# A nanobody against a Paenibacillus maleylpyruvate isomerase-type domain, swap by swap

## The starting design

Our target was a maleylpyruvate isomerase N-terminal domain-containing protein from Paenibacillus, and the sequence we worked with may be just one domain of it.

Target sequence: MATIAKTSEDLEGWIAFLAALSPYSDELTCEPIAGKWSIQDVVSHIMGWDKNFTKALIQIIDKGQVMLKEHPDVQTFNDSSVAFGRTMKPHDLLNEAIAQRKQMIAKL

The binder was a nanobody, a single antibody domain that usually meets its target through three loops, CDR1, CDR2 and CDR3.

Starting binder sequence: EVQLQASGGGFVQPGGSLRLSCAASGYTSSIPAMGWFRQAPGKEREFVSAINTYVTSITYYADSVKGRFTISRDNSKNTVYLQMNSLRAEDTATYYCAPLVYNRKTGRWEPYDYWGQGTQVTVSS

Predicted structure:
Amino acid sequence: MATIAKTSEDLEGWIAFLAALSPYSDELTCEPIAGKWSIQDVVSHIMGWDKNFTKALIQIIDKGQVMLKEHPDVQTFNDSSVAFGRTMKPHDLLNEAIAQRKQMIAKL
Amino acid sequence: EVQLQASGGGFVQPGGSLRLSCAASGYTSSIPAMGWFRQAPGKEREFVSAINTYVTSITYYADSVKGRFTISRDNSKNTVYLQMNSLRAEDTATYYCAPLVYNRKTGRWEPYDYWGQGTQVTVSS
Repeated sequence: MATIAKTSEDLEGWIAFLAALSPYSDELTCEPIAGKWSIQDVVSHIMGWDKNFTKALIQIIDKGQVMLKEHPDVQTFNDSSVAFGRTMKPHDLLNEAIAQRKQMIAKL
Repeated sequence: EVQLQASGGGFVQPGGSLRLSCAASGYTSSIPAMGWFRQAPGKEREFVSAINTYVTSITYYADSVKGRFTISRDNSKNTVYLQMNSLRAEDTATYYCAPLVYNRKTGRWEPYDYWGQGTQVTVSS
């Protein structure tokens, strides 16, 4: 119980961070902060992995095992996550990333 | 190879309704944001509507169609729909569907890739 509560608290720190960015969503730039990724790209990257982990959790709950389709490699998966995040307005991306993290936490 | 097939166009009187569909094939993963553009002869293409589905469904509309058009998505069939109500003569155009990117620097939706064949919508009395 304490370990589950602490893990949930740690994961919720990301939600608090995203919420703190929300007032500045229109001011977030597409400028890279590391290599080719902007802050928005980092958010999209993490959201993609949260979605993937959520799918694995659901499979464990429903079927007792993970049956996710294989990705060609980590780079391809990361590129797809970033590309998908770029199809959203910045404030919508932040809200969707929060929702995705909440969905993941709810399955723990 | 991605293929986009828009359908459902036709001739309709002002005030009438049509529903367009766009089926995408060739994707091996989740379809990205999808949307509709339109182009009348001699005019530049114009953004109409977009839908992005991740955790929730987020919809976007050009001001000229808000309240009259409704975009929706059937994720199980990789199909996007555009319900067009209260049609007007100015809605006459070829309608195209495409995967979309939102350009934050320009504030505009841009087609990312193939548009496929369009479907003609003609609104006349």

Residues are numbered straight along each chain. How did this design sit on the target? The model could not say: it settled on no placement it trusted, so we began without a contact map. Each step then made one or two swaps in the best design so far, which I'll call the current lead.

Everything here, structures and outcomes alike, was computed by a structural model; it is plausible but has not been tested at the bench.

## V55L + I58A

The first step changed two CDR2 residues of the binder, lengthening one greasy side chain and trimming another. With V55L + I58A, this binder was predicted to hold the target more loosely than the starting design, which stayed the current lead.

Neither version had a trustworthy placement, so the contacts cannot explain the drop. Nor can we say which swap was responsible.

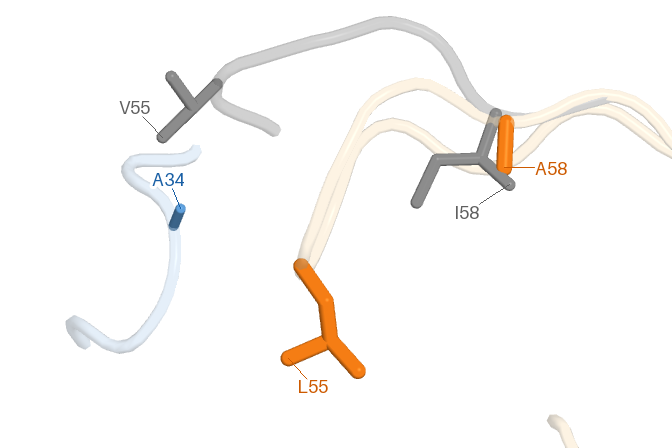
Close-up of V55L + I58A, with the old side chains gray, the new ones orange and the target's residue A34 blue; the old binder is laid onto the new pose. Each close-up shows one of several predicted models, with close polar atoms joined by dashes; the text goes by what most predictions agree on, which may be fewer bonds.

## Y54W + V101E

Next came one aromatic for another in CDR2, and an acid for a greasy residue in CDR3. In the presence of Y54W + V101E, predicted binding to the target appeared plainly enhanced, and the pair was carried forward.

Now there was an interface to read. The binder's W54 lay against the target's M47, G48, K51, F84 and E96, and its side chain hydrogen-bonded to Q100. E101 only grazed T87. Tryptophan's broad aromatic surface probably suits this mostly greasy patch, but the swaps arrived together, so the gain belongs to the pair.

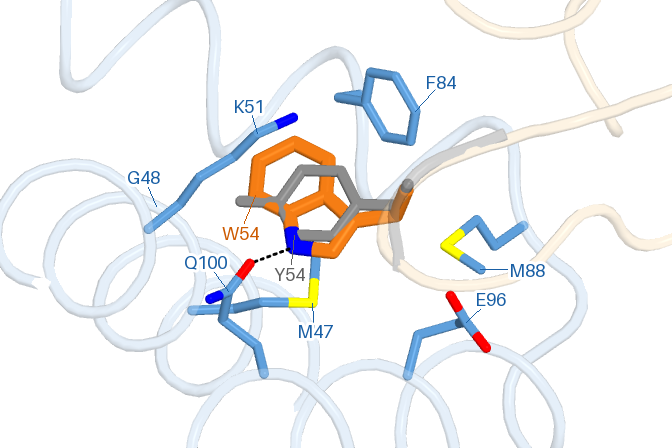
Close-up of Y54W, with target residues M47, G48, K51, F84, M88, E96 and Q100 drawn.

## T56S

This step changed a single CDR2 residue, taking one methyl group off a threonine. As a result of T56S, predicted affinity decreased, a plain loss, and the current lead stood.

In the lead, T56 held the target's E96 twice, with one hydrogen bond from its backbone and another from its side chain. With serine, the model no longer offered a dependable placement. Serine keeps the hydroxyl, so that group alone was evidently not enough; the lost methyl may have mattered.

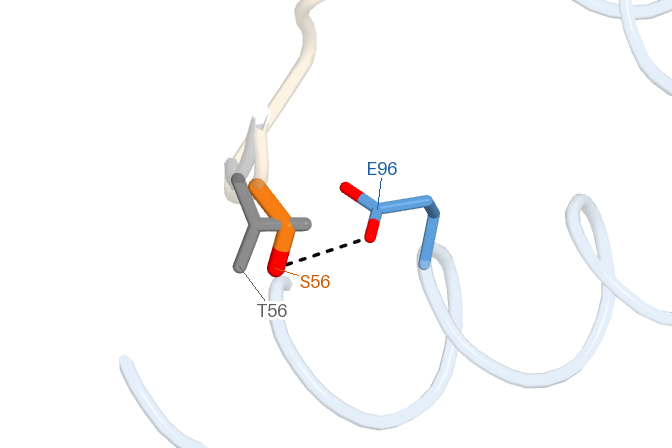
Close-up of T56S, with target residue E96 drawn.

## W54L + Y102K

Here the CDR2 tryptophan became leucine while a CDR3 tyrosine became lysine. This binder was predicted to bind the target much more loosely than the current lead, which we kept.

Before the swaps, W54 covered M47, G48, K51, F84 and E96 and hydrogen-bonded to Q100, while Y102 rested on T87 and K89. Afterwards neither residue had a reliable position. Leucine is greasy but has no aromatic ring, and lysine would bring positive charge toward the target's own K89. Either could have hurt; this step could not separate them.

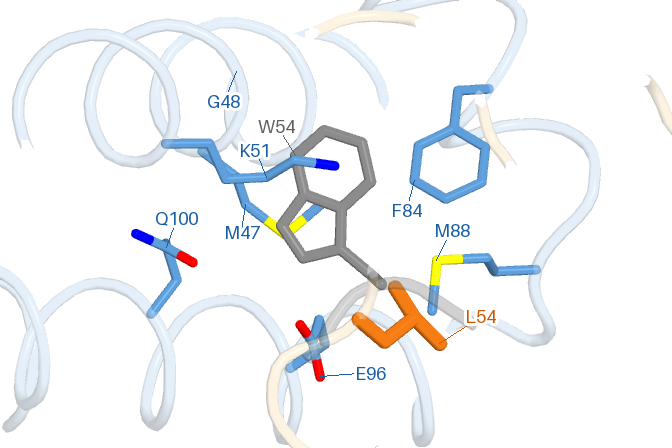
Close-up of W54L, with target residues M47, G48, K51, F84, M88, E96 and Q100 drawn.

## T56I

We returned to T56 in CDR2, this time with a bulkier, wholly greasy side chain. In the presence of T56I, predicted binding appeared strongly diminished, and the current lead was unchanged.

The threonine's two hydrogen bonds to E96 were again the contacts at stake, and again the variant had no placement to trust. Isoleucine has bulk but no hydroxyl, so its side chain cannot hydrogen-bond to E96. Taken with T56S, this suggests that the position wants both the hydroxyl and some bulk.

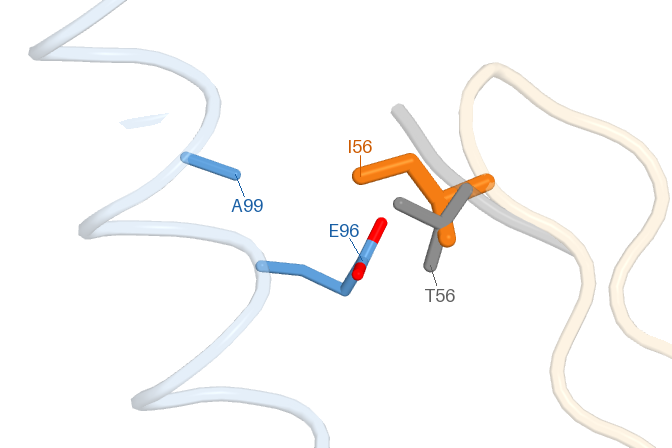
Close-up of T56I, the variant laid onto the earlier design's pose, with target residues E96 and A99 drawn.

## A33P + W54L

This step put proline into CDR1 and tried leucine at position 54 once more, with a new partner. As a result of A33P + W54L, predicted affinity fell by a large margin, so neither swap was kept.

A33 had only brushed the target's T87, whereas W54 had the broad contact patch and the hydrogen bond to Q100. No clear pose survived. Losing the aromatic ring is a reasonable suspect, since W54L featured in both of its large losses, but it was never tested alone.

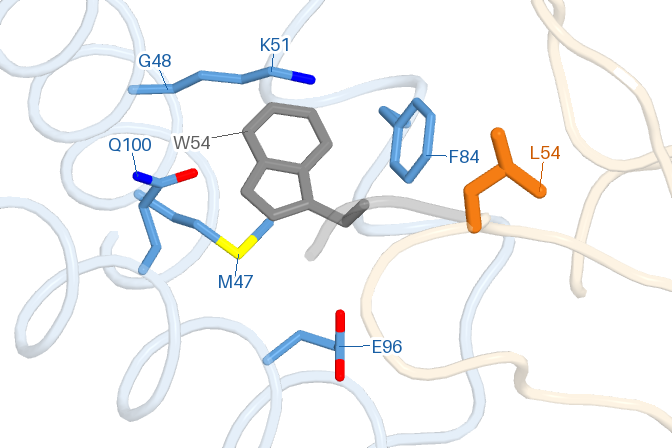
Close-up of W54L, the variant laid onto the earlier design's pose, with target residues M47, G48, K51, F84, E96 and Q100 drawn.

## L100P

One swap in CDR3 now, from a flexible greasy residue to a rigid one. With L100P, this binder was predicted to bind the target much more tightly than the current lead, and it took over that role.

Curiously, the residue's own contact hardly changed: leucine and proline alike just touched T87. The differences were elsewhere. The binder's Y60, a framework residue beside CDR2, now lay against M88 and hydrogen-bonded to the backbone of K89, and Y102 reached P90. W54 gave up its contact with E96. Proline restricts the backbone, so it may have helped hold CDR3 in a favorable shape, though the contacts do not prove that.

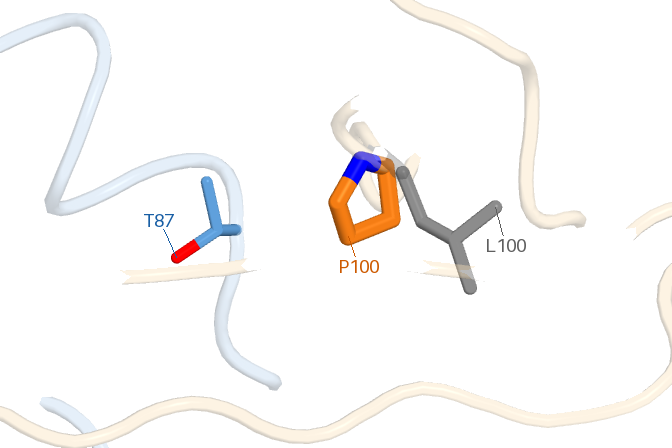
Close-up of L100P, with target residue T87 drawn.

## A33G + Y102H

This step shrank the CDR1 alanine to glycine and exchanged the CDR3 tyrosine for histidine, a smaller ring. In the presence of A33G + Y102H, predicted binding appeared about unaffected, and the current lead stayed in place.

Position 102 kept its backbone-to-backbone hydrogen bond with the target's R86 and its packing on K89, but lost P90. G33 touched T87 more lightly than A33 had. Meanwhile, the binder's R104 gained a hydrogen bond to the backbone of M88, which may have offset those small losses.

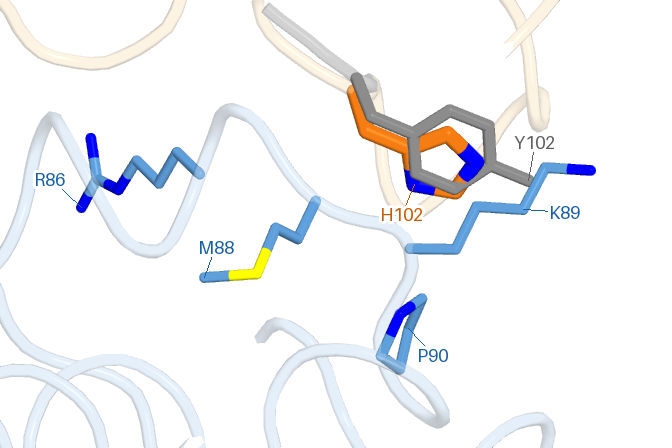
Close-up of Y102H, with target residues R86, M88, K89 and P90 drawn.

## W54F

Position 54 in CDR2 came up again, alone this time, with one aromatic residue replacing another. As a result of W54F, predicted affinity held about level; the tryptophan stayed in the current lead.

F54 still lay on M47, K51 and F84, and it packed on Q100 where tryptophan had hydrogen-bonded to it. Contact with G48 went, and the backbone at 54 picked up a hydrogen bond to K51. The likely reading is that an aromatic ring covers most of what this patch asks for.

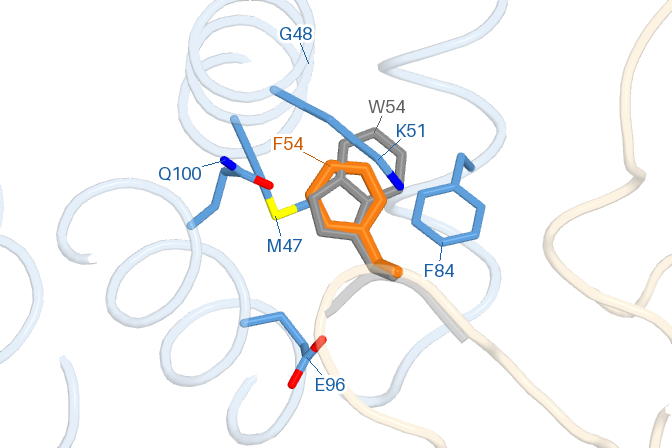
Close-up of W54F, with target residues M47, G48, K51, F84, E96 and Q100 drawn.

## E101R + Y102R

Two neighboring CDR3 residues both became arginine. This binder was predicted to bind far more loosely than the current lead, which remained in force.

E101 had done little more than touch R86. Y102 had more to lose: its backbone bond to R86 and its packing on K89 and P90. The double variant had no well-defined pose. Two added positive charges facing the target's R86 and K89 would be expected to repel, but the pair alone could not say which arginine did the damage.

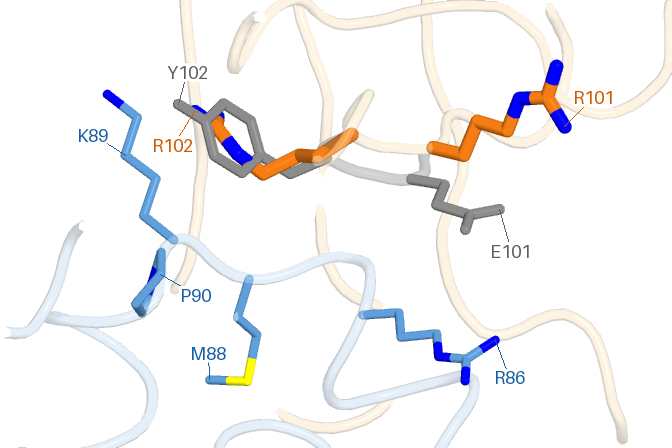
Close-up of E101R + Y102R, with target residues R86, M88, K89 and P90 drawn.

## N52F + Y102L

This step placed a large ring at position 52 in CDR2 and removed one at position 102 in CDR3. In the presence of N52F + Y102L, predicted binding appeared greatly diminished, and the current lead was retained.

Here the model did show a rearranged interface. N52 had packed on F84 and M88 and hydrogen-bonded to T87; F52 packed on T87 alone. L102 also moved onto T87, giving up R86, K89 and P90. A33 lost T87, and Y60 lost M88 and K89. W109 gained a hydrogen bond to the backbone of T87, evidently too little to compensate. The blame stays shared.

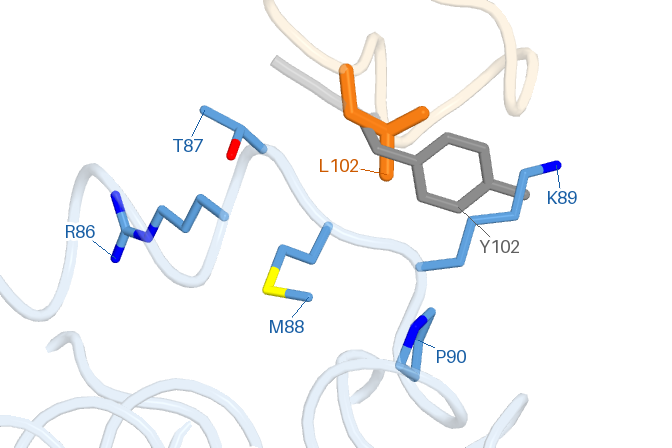
Close-up of Y102L, with target residues R86, T87, M88, K89 and P90 drawn.

## P32A + N52V

The next pair replaced a CDR1 proline with alanine and a polar CDR2 asparagine with greasy valine. As a result of P32A + N52V, predicted affinity increased plainly, and both swaps entered the current lead.

Position 32 packed on F84 before and after. At position 52, valine gave up asparagine's hydrogen bond to T87 but packed on T87 as well as F84 and M88. W54 regained E96, and I58 newly reached M88. A greasy side chain plausibly suits the F84 and M88 surface, though P32A may have contributed too.

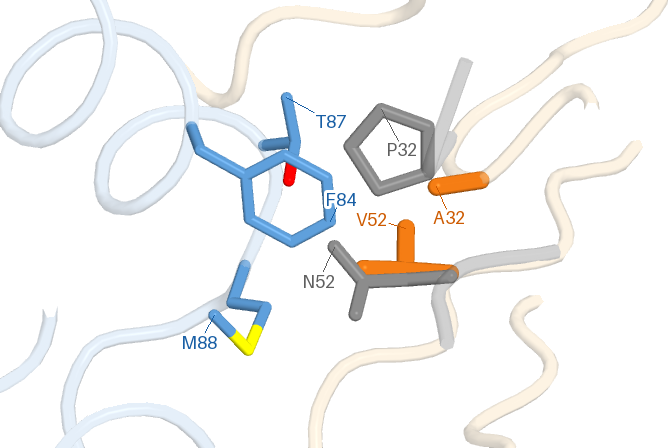
Close-up of P32A + N52V, with target residues F84, T87 and M88 drawn.

## A33S + T56D

Now a small polar residue went into CDR1 and an acid into CDR2. This binder was predicted to bind the target much more loosely than the current lead, so the lead did not move.

A33 had packed on F84 and T87, and T56 had its pair of hydrogen bonds to E96. Neither replacement had a dependable position. Aspartate would put negative charge near the acidic E96, a likely source of repulsion, but A33S came along with it and cannot be ruled out.

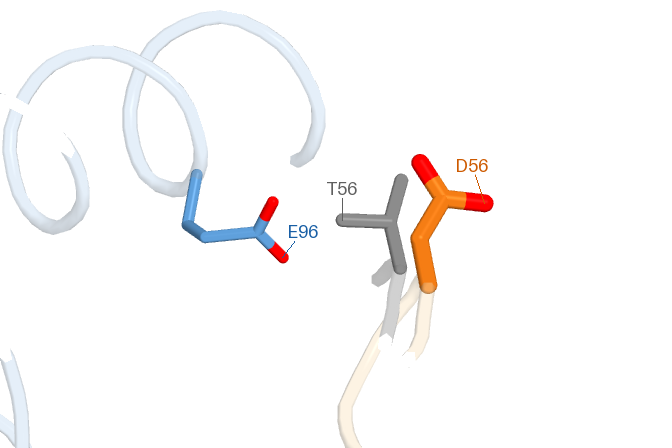
Close-up of T56D, the variant laid onto the earlier design's pose, with target residue E96 drawn.

## P100Y + R104G

Both swaps here were in CDR3: proline to bulky tyrosine, and arginine to glycine, which has no side chain. In the presence of P100Y + R104G, predicted binding appeared sharply diminished, and the current lead carried on.

P100 had only skimmed R86 and T87. R104 was much busier: it made a salt bridge with D41, hydrogen-bonded to the backbone of G85, and packed on C30, Q40, R86 and P90, despite sitting near the like-charged R86. Glycine cannot replace that salt bridge, which probably contributed to the loss. The tyrosine's share is unknown.

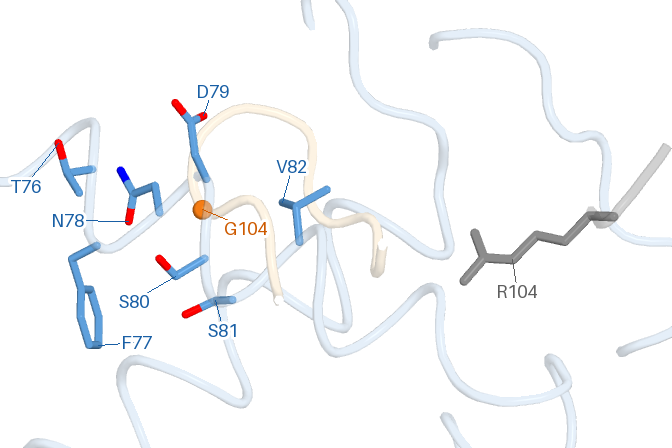
Close-up of R104G, the variant laid onto the earlier design's pose, with target residues T76, F77, N78, D79, S80, S81 and V82 drawn.

## Y102R

This step tested arginine at position 102 in CDR3 without a partner. As a result of Y102R, predicted affinity dropped by a large margin, and the tyrosine stayed in the current lead.

The contacts at risk were the backbone bond to R86 and the packing on K89 and P90, and the variant had no clear placement. So this swap was enough for a large predicted loss by itself. Positive charge beside R86 and K89 is the likeliest reason, and histidine's easier passage fits, since it is often uncharged and keeps a ring.

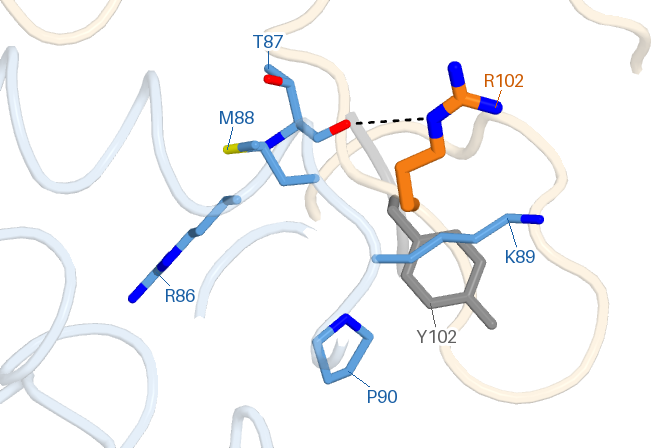
Close-up of Y102R, with target residues R86, T87, M88, K89 and P90 drawn.

## A33G + V52N

Finally, CDR1 alanine became glycine again, while position 52 in CDR2 went back to asparagine. This binder was predicted to bind the target more loosely than the current lead, a plain loss, and neither swap was adopted.

N52 made two hydrogen bonds to T87, one of them to its backbone, and kept packing on T87 and M88, but it lost F84. G33 had no lasting contact, W54 lost E96, and I58 lost M88. The extra hydrogen bonds apparently did not repay the lost packing, though the two swaps cannot be separated.

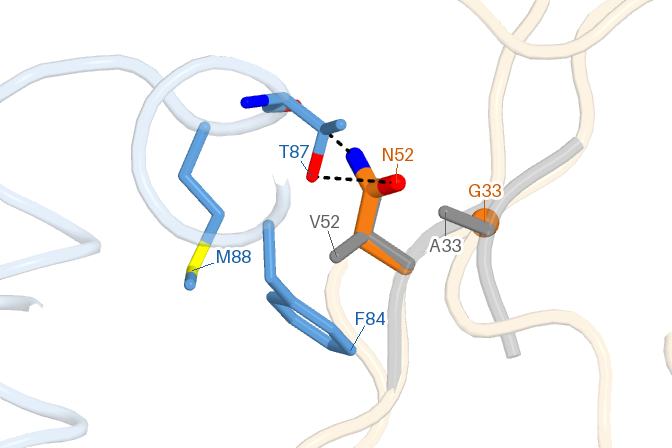
Close-up of A33G + V52N, with target residues F84, T87 and M88 drawn.

## The final design

The overall best was therefore the lead set by P32A + N52V, which also carried Y54W, V101E and L100P. It was predicted to bind far better than the starting design, with moderate confidence in its interface.

Final binder sequence: EVQLQASGGGFVQPGGSLRLSCAASGYTSSIAAMGWFRQAPGKEREFVSAIVTWVTSITYYADSVKGRFTISRDNSKNTVYLQMNSLRAEDTATYYCAPPEYNRKTGRWEPYDYWGQGTQVTVSS

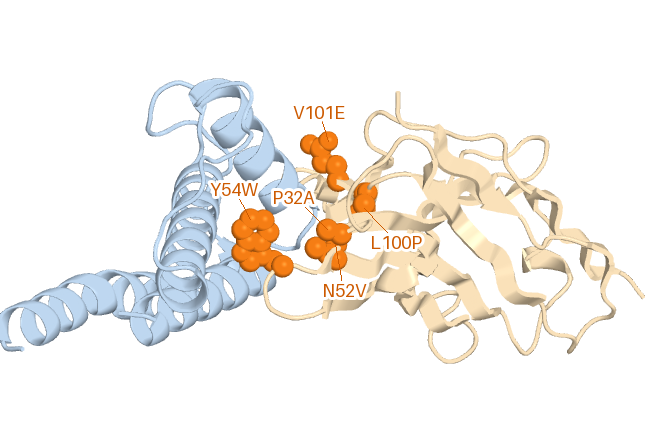
The whole final complex, with the target pale blue, the binder pale orange, and the side chains that differ from the start shown as orange spheres.

## What this target wants from a binder

The predictions favor an aromatic residue at position 54, over the target's M47, K51 and F84. Tryptophan and phenylalanine scored alike, while leucine appeared only in pairs that lost heavily. At 56 they favor threonine, facing E96: serine and isoleucine each failed alone, and aspartate failed in company.

At 52, valine looks better than asparagine against F84, T87 and M88, though every test there included a second swap. Small alanines at 32 and 33 fit beside F84. Glycine at 33 was tolerated once and lost once, always with a partner, so that preference is soft.

In CDR3, proline at 100 has the clearest support, having brought a large predicted gain alone. Position 102 favors tyrosine, with histidine a possible stand-in; near R86 and K89, added positive charge is best avoided. R104 appears valuable for its salt bridge with D41, although its only test was shared.

Around these, V55, I58, Y60 and W109 add contacts along the helix from D92 to Q103 and the M88–K89 loop. Changes there deserve caution, and the whole picture still awaits an experiment.